Tutorial: reshaping a minibinder against the PtsN protein of Sebaldella

The target here is a PTS IIA-like nitrogen-regulatory protein, PtsN, from Sebaldella; the chain shown may be one domain of it. The binder is a minibinder of 66 residues, made of three helices joined by loops.

Target sequence: MREIDKDLIFINMNFENKSELFGFIADELKKRNYVTDTYEEAVNKREEKFPTGFQLKNINIAMPHADPVNSRADKLVVLTLEKPVEFQNAEDKGMIGVNIVFGLVFHNRDKHIDYLMRLSNLIQDSGKLEKIKKSVTKDEIYDLLDETFK
Starting binder sequence: DEKEELIEEFVEEFSERHGLDSRIARLFFRDVLGVDLDDIDEENADEEFEEIEEEFEERLEEYLNQ

Predicted complex (target, then binder):
Amino acid sequence: MREIDKDLIFINMNFENKSELFGFIADELKKRNYVTDTYEEAVNKREEKFPTGFQLKNINIAMPHADPVNSRADKLVVLTLEKPVEFQNAEDKGMIGVNIVFGLVFHNRDKHIDYLMRLSNLIQDSGKLEKIKKSVTKDEIYDLLDETFK
Amino acid sequence: DEKEELIEEFVEEFSERHGLDSRIARLFFRDVLGVDLDDIDEENADEEFEEIEEEFEERLEEYLNQ
Repeated sequence: MREIDKDLIFINMNFENKSELFGFIADELKKRNYVTDTYEEAVNKREEKFPTGFQLKNINIAMPHADPVNSRADKLVVLTLEKPVEFQNAEDKGMIGVNIVFGLVFHNRDKHIDYLMRLSNLIQDSGKLEKIKKSVTKDEIYDLLDETFK
Repeated sequence: DEKEELIEEFVEEFSERHGLDSRIARLFFRDVLGVDLDDIDEENADEEFEEIEEEFEERLEEYLNQ
């Protein structure tokens, strides 16, 4: 599966808040025609209603996404963040500082289970998450994800 | 709350059986199956949980066998 696109990996990004982060993701996806004009509003609304922040052992992540009607491709966006960005915890809606964002772009509903299984395996491996956070090149992250998601 | 305990027990057991993070399992129910566990009928919980498990297994098998 070639959902992993090096052009959608962004390292050491800085955002004031999650809305600014969603705007960046939406702009990058829209210029590549991977999403409709409705994606930015949809992902913001869905995150507000169903937060995706995961508080993990050493690295906190978020997995923002929108319903498939807002997408034209199946893609994964990876952001590592220089400073944490606040998201709500999926479990209790408390605020957490997120270090890595996995933006999920779903077009084919049948591929959701593959993404979720592979992401579940990744987030249970704190060593891999730390390697992603410490990565200094897109190639490092791409190679790790390509090996993990084969 | 008894309903909440039933749901939490199901999610924990489902997650362990399938090697999933429990939060990922909840996303699967909502995003793939369109099921909100908070809306289950407590009197029919066992049947509803079994249907969820069967649908998960069908979708996983279809994906792996394509």

The binding site on the target is mostly greasy, with charge around it. The target's F54, M63, L116, M117 and I123 offer hydrophobic surface, while its R46, E91, D110 and D114 carry charge, and its H65 and S120 can form hydrogen bonds. The binder meets this surface mainly with its second helix and the loop just before it, and its third helix adds contacts around the target's I113.

Residues are written as a one-letter code and a number, so R23D means that arginine 23 becomes aspartate. Every mutant is compared with the parent, which is the best design so far, and a mutant that ranks better becomes the new parent. Both the structures and the verdicts on binding come from computed models, not from laboratory measurements.

The first mutant, R23D/F56W, changes two helices at once. In the parent, R23 on helix 2 packs on the target's F54 and E91, forms a salt bridge with E91, and hydrogen-bonds to the backbone of Q55. F56 on helix 3 packs on the target's I113. The R23D/F56W form of the binder is predicted to grip the target less tightly, so the parent stays. The model finds no trustworthy pose for either new residue. Aspartate cannot replace arginine's charge pairing with E91, but the pair of replacements leaves the blame unassigned.

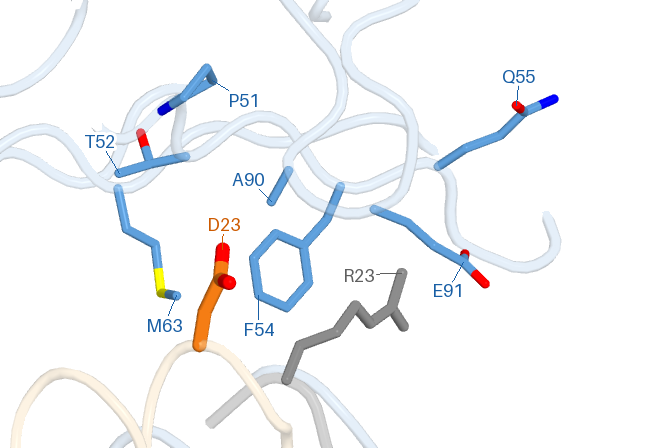
R23D, with the old side chain in gray, the new one in orange and the target's P51, T52, F54, Q55, M63, A90 and E91 in blue. Each close-up shows one of several predicted models, with close polar atoms joined by dashes; only those that persist from model to model count as bonds in the text.

The next mutant is R23D alone, with F56 left in place. The arginine has the same partners as before: the target's F54, E91 and the backbone of Q55. In the R23D variant, recognition of the target is predicted to be poorer, and the parent is kept. No reliable placement emerges for D23. A likely reason is charge: the replacement gives up a salt bridge and brings a negative side chain towards the negative E91.

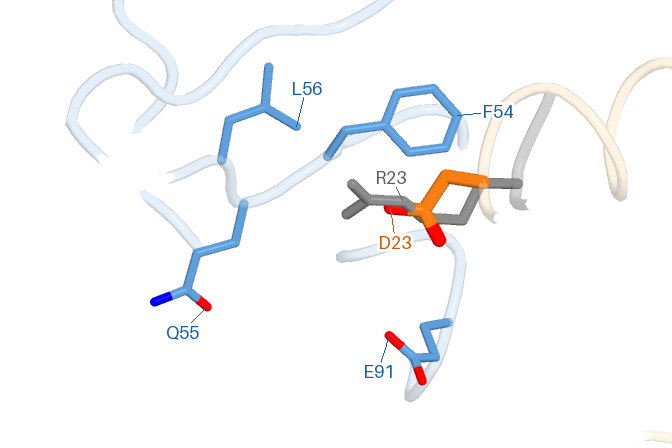
R23D on its own, beside the target's F54, Q55, L56 and E91.

R23N puts a neutral, polar side chain at the same place, where the arginine touches F54 and pairs with E91. R23N seems to help binding, according to the prediction, and this mutant becomes the parent. N23 keeps only the packing on the target's F54. Elsewhere, the binder's D21 gains contact with Q124, L27 with F54 and V32 with I113, while L60 loses I113. Asparagine avoids aspartate's repulsion from E91, though that alone does not explain why it outranks arginine; the new contacts nearby may contribute.

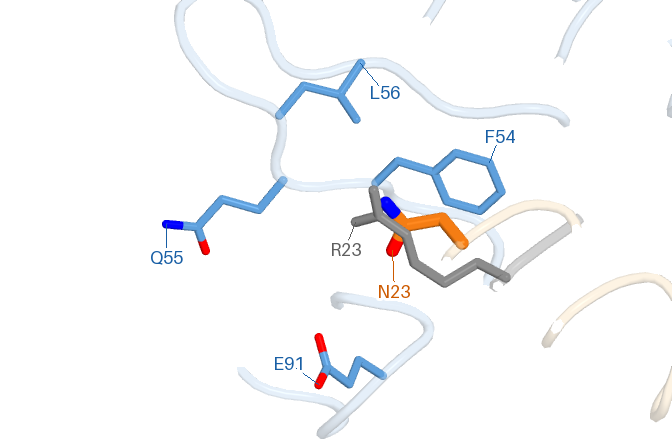
R23N, beside the target's F54, Q55, L56 and E91.

G19N/I24N/D31I makes three replacements. G19, in the loop, hydrogen-bonds through its backbone to the target's Q124. I24 packs among F54, M63, L116, S120 and I123. D31 forms a salt bridge with R46, hydrogen-bonds to H65 and packs on H112. Incorporating all three is expected to reduce affinity by a large margin, and the parent remains. None of the new residues is placed with confidence. Polar N24 suits a greasy pocket poorly and I31 cannot pair with R46, but their shares of the loss cannot be separated.

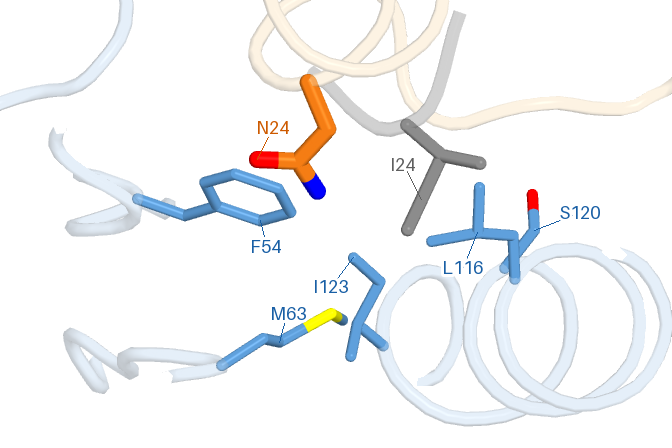
I24N laid onto the parent's pose, with the target's F54, M63, L116, S120 and I123.

D21Q/N23K works at the start of helix 2. D21, in the loop, hydrogen-bonds through its backbone to the target's S120 and packs on I123 and Q124; N23 packs on F54. The D21Q/N23K form of the binder is modelled as gripping the target less tightly, so neither replacement is carried forward. The pose of both residues is uncertain. Losing the negative charge at 21 may matter, but this mutant cannot separate it from the lysine at 23.

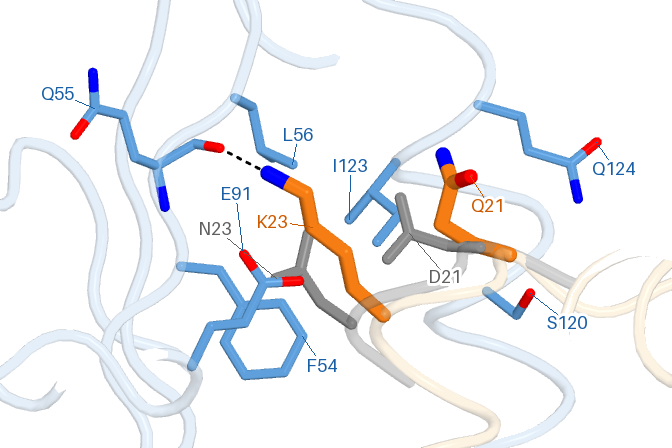
D21Q and N23K, beside the target's F54, Q55, L56, E91, S120, I123 and Q124.

R26K swaps one positive side chain for another on helix 2. R26 makes only slight contact with the target's E91. In the R26K variant, recognition of the target is predicted to be poorer, and the arginine stays. K26 brushes E91 much as the arginine did, so the contacts do not explain the drop. At most, one can infer that positive charge alone is not the whole of what this position needs.

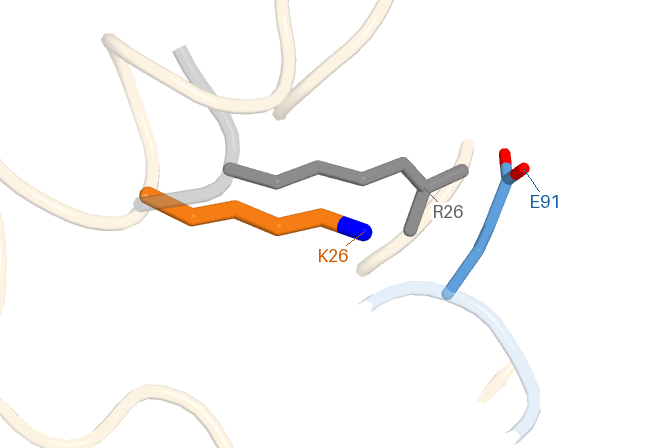
R26K, beside the target's E91.

E8S/L20I pairs a change on helix 1 with one in the loop before helix 2. E8 has no lasting contact with the target, and L20 packs on M117. E8S/L20I seems to help binding in the model, and both replacements enter the parent. I20 still packs on M117, S8 just reaches E91, and D21 gains packing on S120. Removing a negative charge from the neighborhood of E91 could help, but the two replacements are not tested apart.

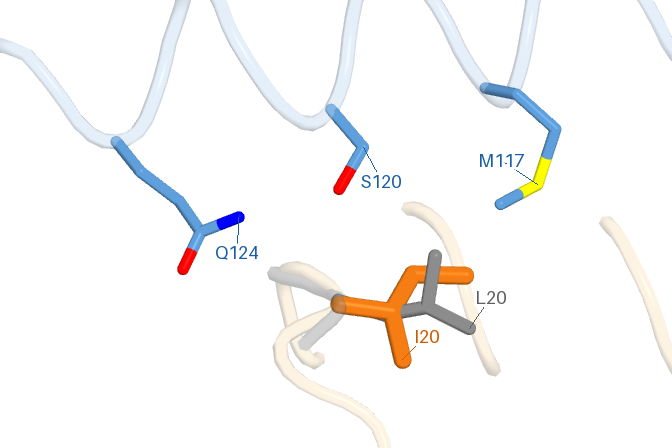
L20I, beside the target's M117, S120 and Q124.

D31G strips the side chain from a helix 2 position. D31 forms a salt bridge with the target's R46, hydrogen-bonds to H65 and packs on H112. Incorporating D31G is expected to reduce affinity greatly, and the parent keeps its aspartate. The model no longer gives a dependable pose at this position. Glycine has no side chain to offer R46 or H65, which is probably the cause.

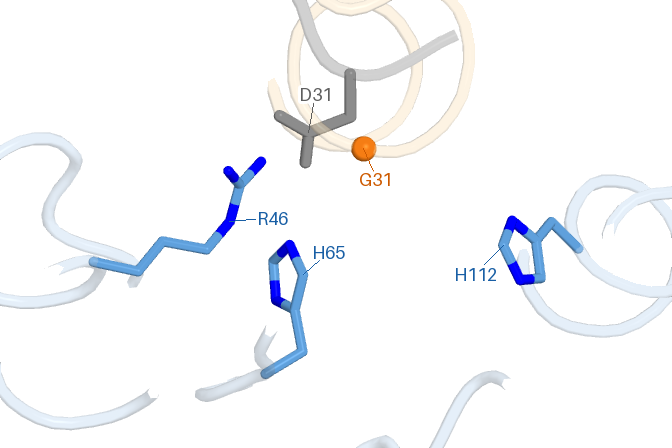
D31G, beside the target's R46, H65 and H112.

I24L exchanges two greasy side chains of equal size but different branching. I24, on helix 2, packs on the target's F54, M63, L116, S120 and I123. The I24L form of the binder is predicted to grip the target far less tightly, so isoleucine stays. L24 has no settled position in the model. Since greasiness and size hardly change, the pocket probably cares about the shape of the side chain.

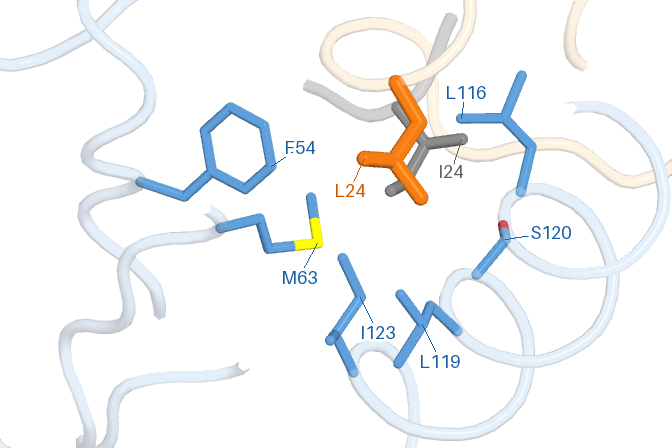
I24L, beside the target's F54, M63, L116, L119, S120 and I123.

N23D adds a negative charge with almost no change in size. N23 packs on the target's F54. In the N23D variant, recognition of the target is predicted to be much poorer, and asparagine is retained. The pose of D23 cannot be trusted. With size nearly constant, the added charge is the likely problem, because the target's E91 is negative as well.

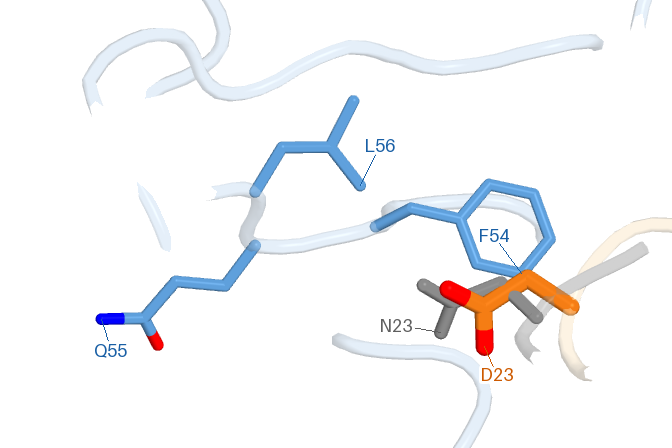
N23D, beside the target's F54, Q55 and L56.

R26Q/F28G/D31T changes three positions along helix 2. R26 now forms a salt bridge with the target's E91, F28 packs on I113 and L116, and D31 holds R46 and H65 while packing on H112. R26Q/F28G/D31T seems to hurt binding badly in the prediction, and the parent is unchanged. All three new residues lack a firm pose. The set gives up two charged side chains and a large aromatic one, so the damage cannot be pinned on any single replacement.

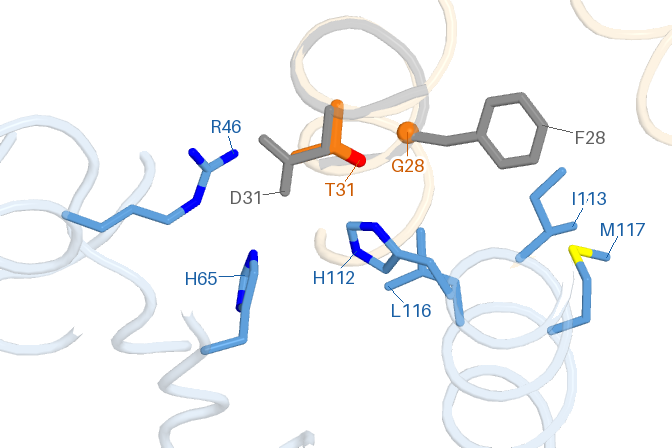
D31T and F28G laid onto the parent's pose, with the target's R46, H65, H112, I113, L116 and M117.

D31S/Y63F makes two small changes. D31 has its salt bridge with the target's R46, its hydrogen bond to H65 and its packing on H112. Y63, on helix 3, packs on I113 and D114 and hydrogen-bonds to D114. Incorporating D31S/Y63F is expected to reduce affinity sharply, and neither replacement is kept. No clear pose is found for S31 or F63. Serine lacks the charge for R46 and phenylalanine lacks the hydroxyl of tyrosine, so either could contribute.

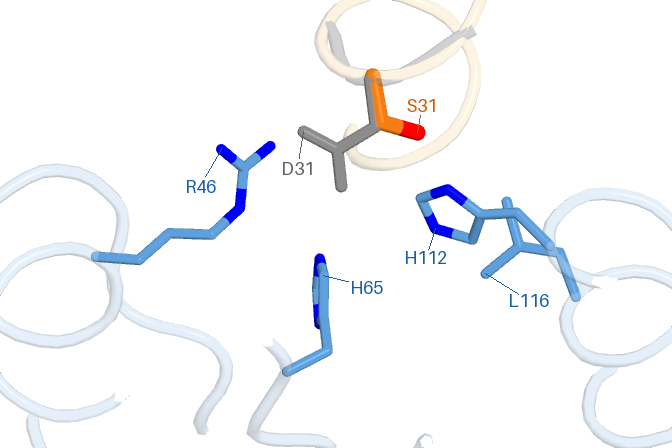
D31S laid onto the parent's pose, with the target's R46, H65, H112 and L116.

I24A/Q66N shortens a side chain on helix 2 and another at the binder's tail. I24 fills the space among the target's F54, M63, L116, S120 and I123, while Q66 hydrogen-bonds to D110. The I24A/Q66N form of the binder is modelled as gripping the target far less tightly, and the parent stands. The model is unsure where both residues sit. Alanine is too small to cover what isoleucine covers, a plausible cause, though Q66N may add to it.

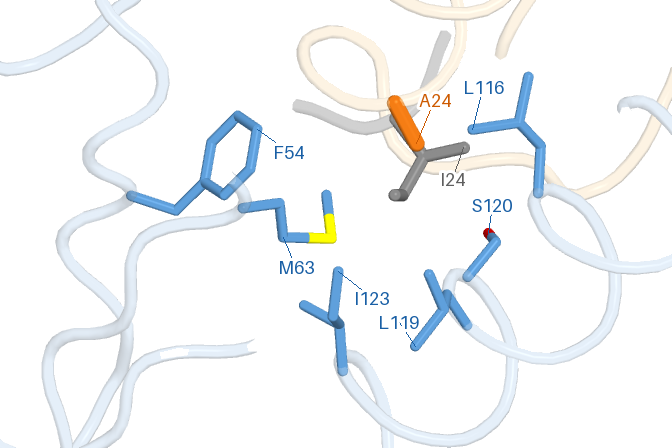
I24A, beside the target's F54, M63, L116, L119, S120 and I123.

D31I places a greasy side chain where D31 forms its salt bridge with the target's R46, its hydrogen bond to H65 and its contact with H112. In the D31I variant, recognition of the target is predicted to be much poorer, so aspartate remains. I31 has no convincing pose. Isoleucine has bulk but neither charge nor hydrogen-bonding ability, which suggests that filling the space is not enough here.

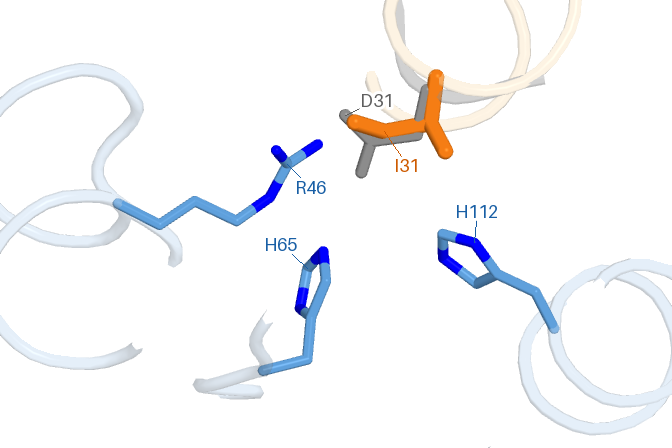
D31I laid onto the parent's pose, with the target's R46, H65 and H112.

D21G/L27M touches the loop and helix 2. D21 hydrogen-bonds through its backbone to the target's S120 and packs on S120, I123 and Q124. L27 packs on F54, M63 and L116. D21G/L27M seems to hurt binding severely, by the model's account, and the parent is kept. Neither new residue gets a confident placement. Glycine removes the side chain that packs at position 21, but the methionine may share the blame.

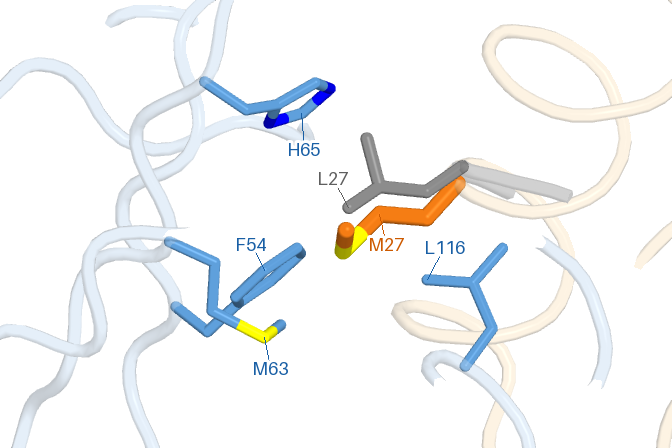
L27M, beside the target's F54, M63, H65 and L116.

L27M/Y63I/Q66Y spreads its changes over helix 2, helix 3 and the tail. L27 packs on the target's F54, M63 and L116; Y63 packs on I113 and D114 and hydrogen-bonds to D114; Q66 hydrogen-bonds to D110. Incorporating L27M/Y63I/Q66Y is expected to reduce affinity, and none of the three is adopted. This time the pose holds. M27 loses L116, I63 keeps its packing but not its hydrogen bond, and Y66 has no stable contact. The binder's R26 also loses its salt bridge with E91, while F56 gains I113 and M117. Lost polar pairings are a likely reason, without a way to rank the replacements.

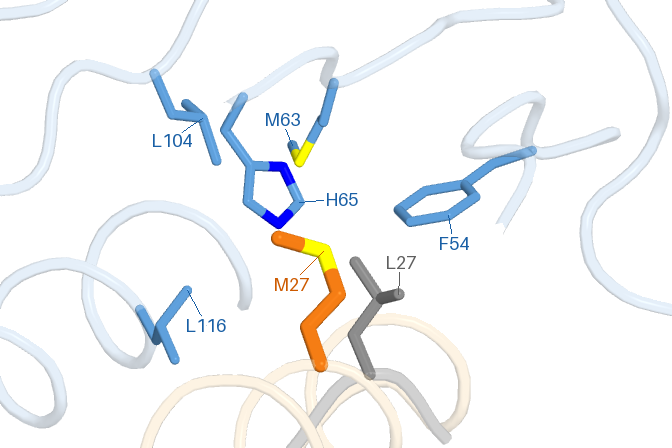
L27M in the triple mutant, beside the target's F54, M63, H65, L104 and L116.

D21T tests the loop position alone. D21 has its backbone hydrogen bond to the target's S120 and packs on S120, I123 and Q124. The D21T form of the binder is predicted to grip the target far less tightly, so the parent keeps D21. T21 is left without a reliable pose. Threonine also has a backbone that could bond to S120, so the side chain evidently matters in the model; the listed contacts do not show why.

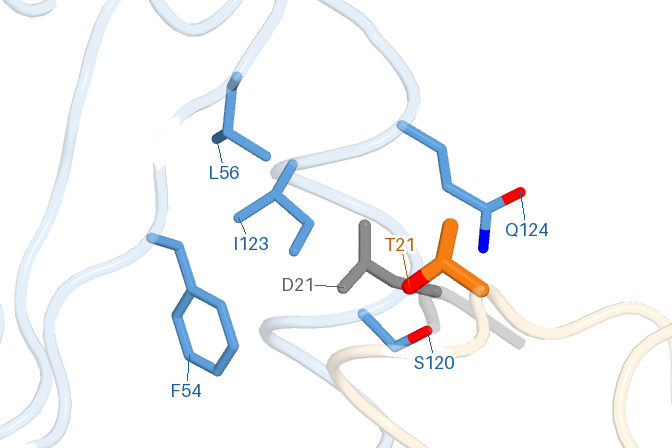
D21T, beside the target's F54, L56, S120, I123 and Q124.

R30Q removes a positive charge from helix 2. R30 packs on the target's F50, in a region that also holds the positive R46. In the R30Q variant, recognition of the target is predicted to be better, and this mutant becomes the parent. Q30 still packs on F50 and now hydrogen-bonds to R46. I24 gains L119 but loses F54, D36 gains F50, R26 loses its salt bridge with E91, and L60 loses M117. The likely benefit is a neutral, polar partner for R46 in place of a like charge.

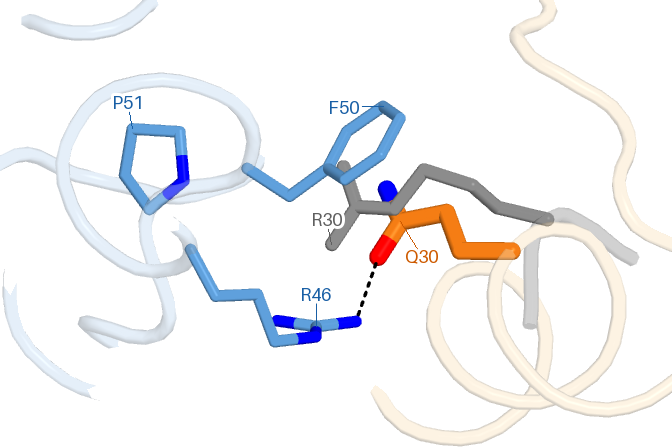
R30Q, beside the target's R46, F50 and P51.

E4Q/F28I/R59E changes all three helices. E4 lightly touches the target's E91 and D92, F28 packs on I113 and L116, and R59 just meets I113. E4Q/F28I/R59E seems to help binding in the prediction, and all three replacements join the parent. Q4 has no lasting contact, I28 keeps L116 but drops I113, and E59 stays at the edge of I113. F56 picks up I113, D31 adds packing on H65, and V32 loses I113. E4Q takes a negative charge away from two others, a possible help, but the gain belongs to the set.

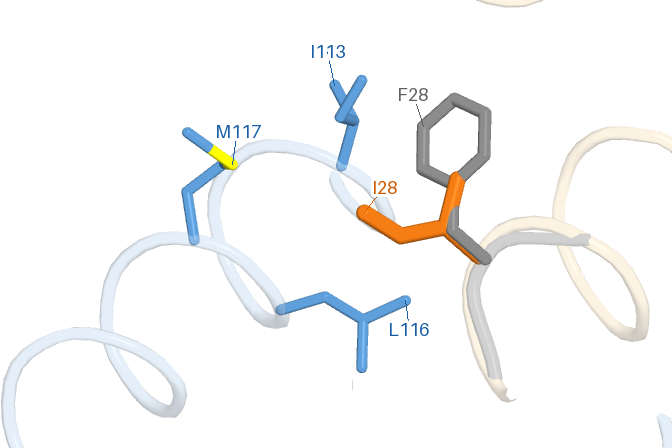
F28I, beside the target's I113, L116 and M117.

That last mutant is the overall best, and it is predicted to bind far better than the starting design. It carries E4Q, E8S, L20I, R23N, F28I, R30Q and R59E.

Final binder sequence: DEKQELISEFVEEFSERHGIDSNIARLIFQDVLGVDLDDIDEENADEEFEEIEEEFEEELEEYLNQ

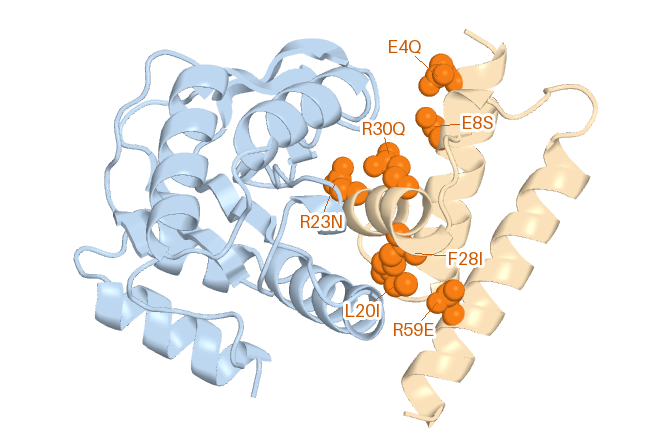
The whole final complex, with the target in pale blue, the binder in pale orange, and the side chains that differ from the start as orange spheres.

What does this target want from a binder? The predictions favor a greasy center on helix 2 with well-chosen polar groups around it. Position 24 should be isoleucine, set among the target's M63, L116, L119, S120 and I123: leucine alone is much worse, and alanine and asparagine fail in company. Leucine at 27 covers F54, M63, H65 and L116; methionine appears only in losing combinations, so the case against it is weaker.

Position 31 calls for aspartate, which pairs with the target's R46 and H65. Glycine and isoleucine each fail badly alone, and serine and threonine fail alongside other changes. Position 21 also favors aspartate: threonine alone is much worse, and glutamine and glycine lose in combinations.

Near the target's E91, avoid negative charge at position 23. Asparagine is favored there over arginine, aspartate loses against both, and lysine is tried only together with D21Q. Arginine at 26 is preferred to lysine, for reasons the contacts leave open. Near the target's R46, a neutral, polar glutamine at 30 is favored over arginine.

Other lessons are looser. Isoleucine at 20 and 28 arrives in winning sets, so its own value is unproven. Keeping Y63, with its hydrogen bond to the target's D114, is the cautious choice, since its replacements lose only in company. For a next design, the predictions favor holding I24, D31 and D21 fixed and exploring elsewhere.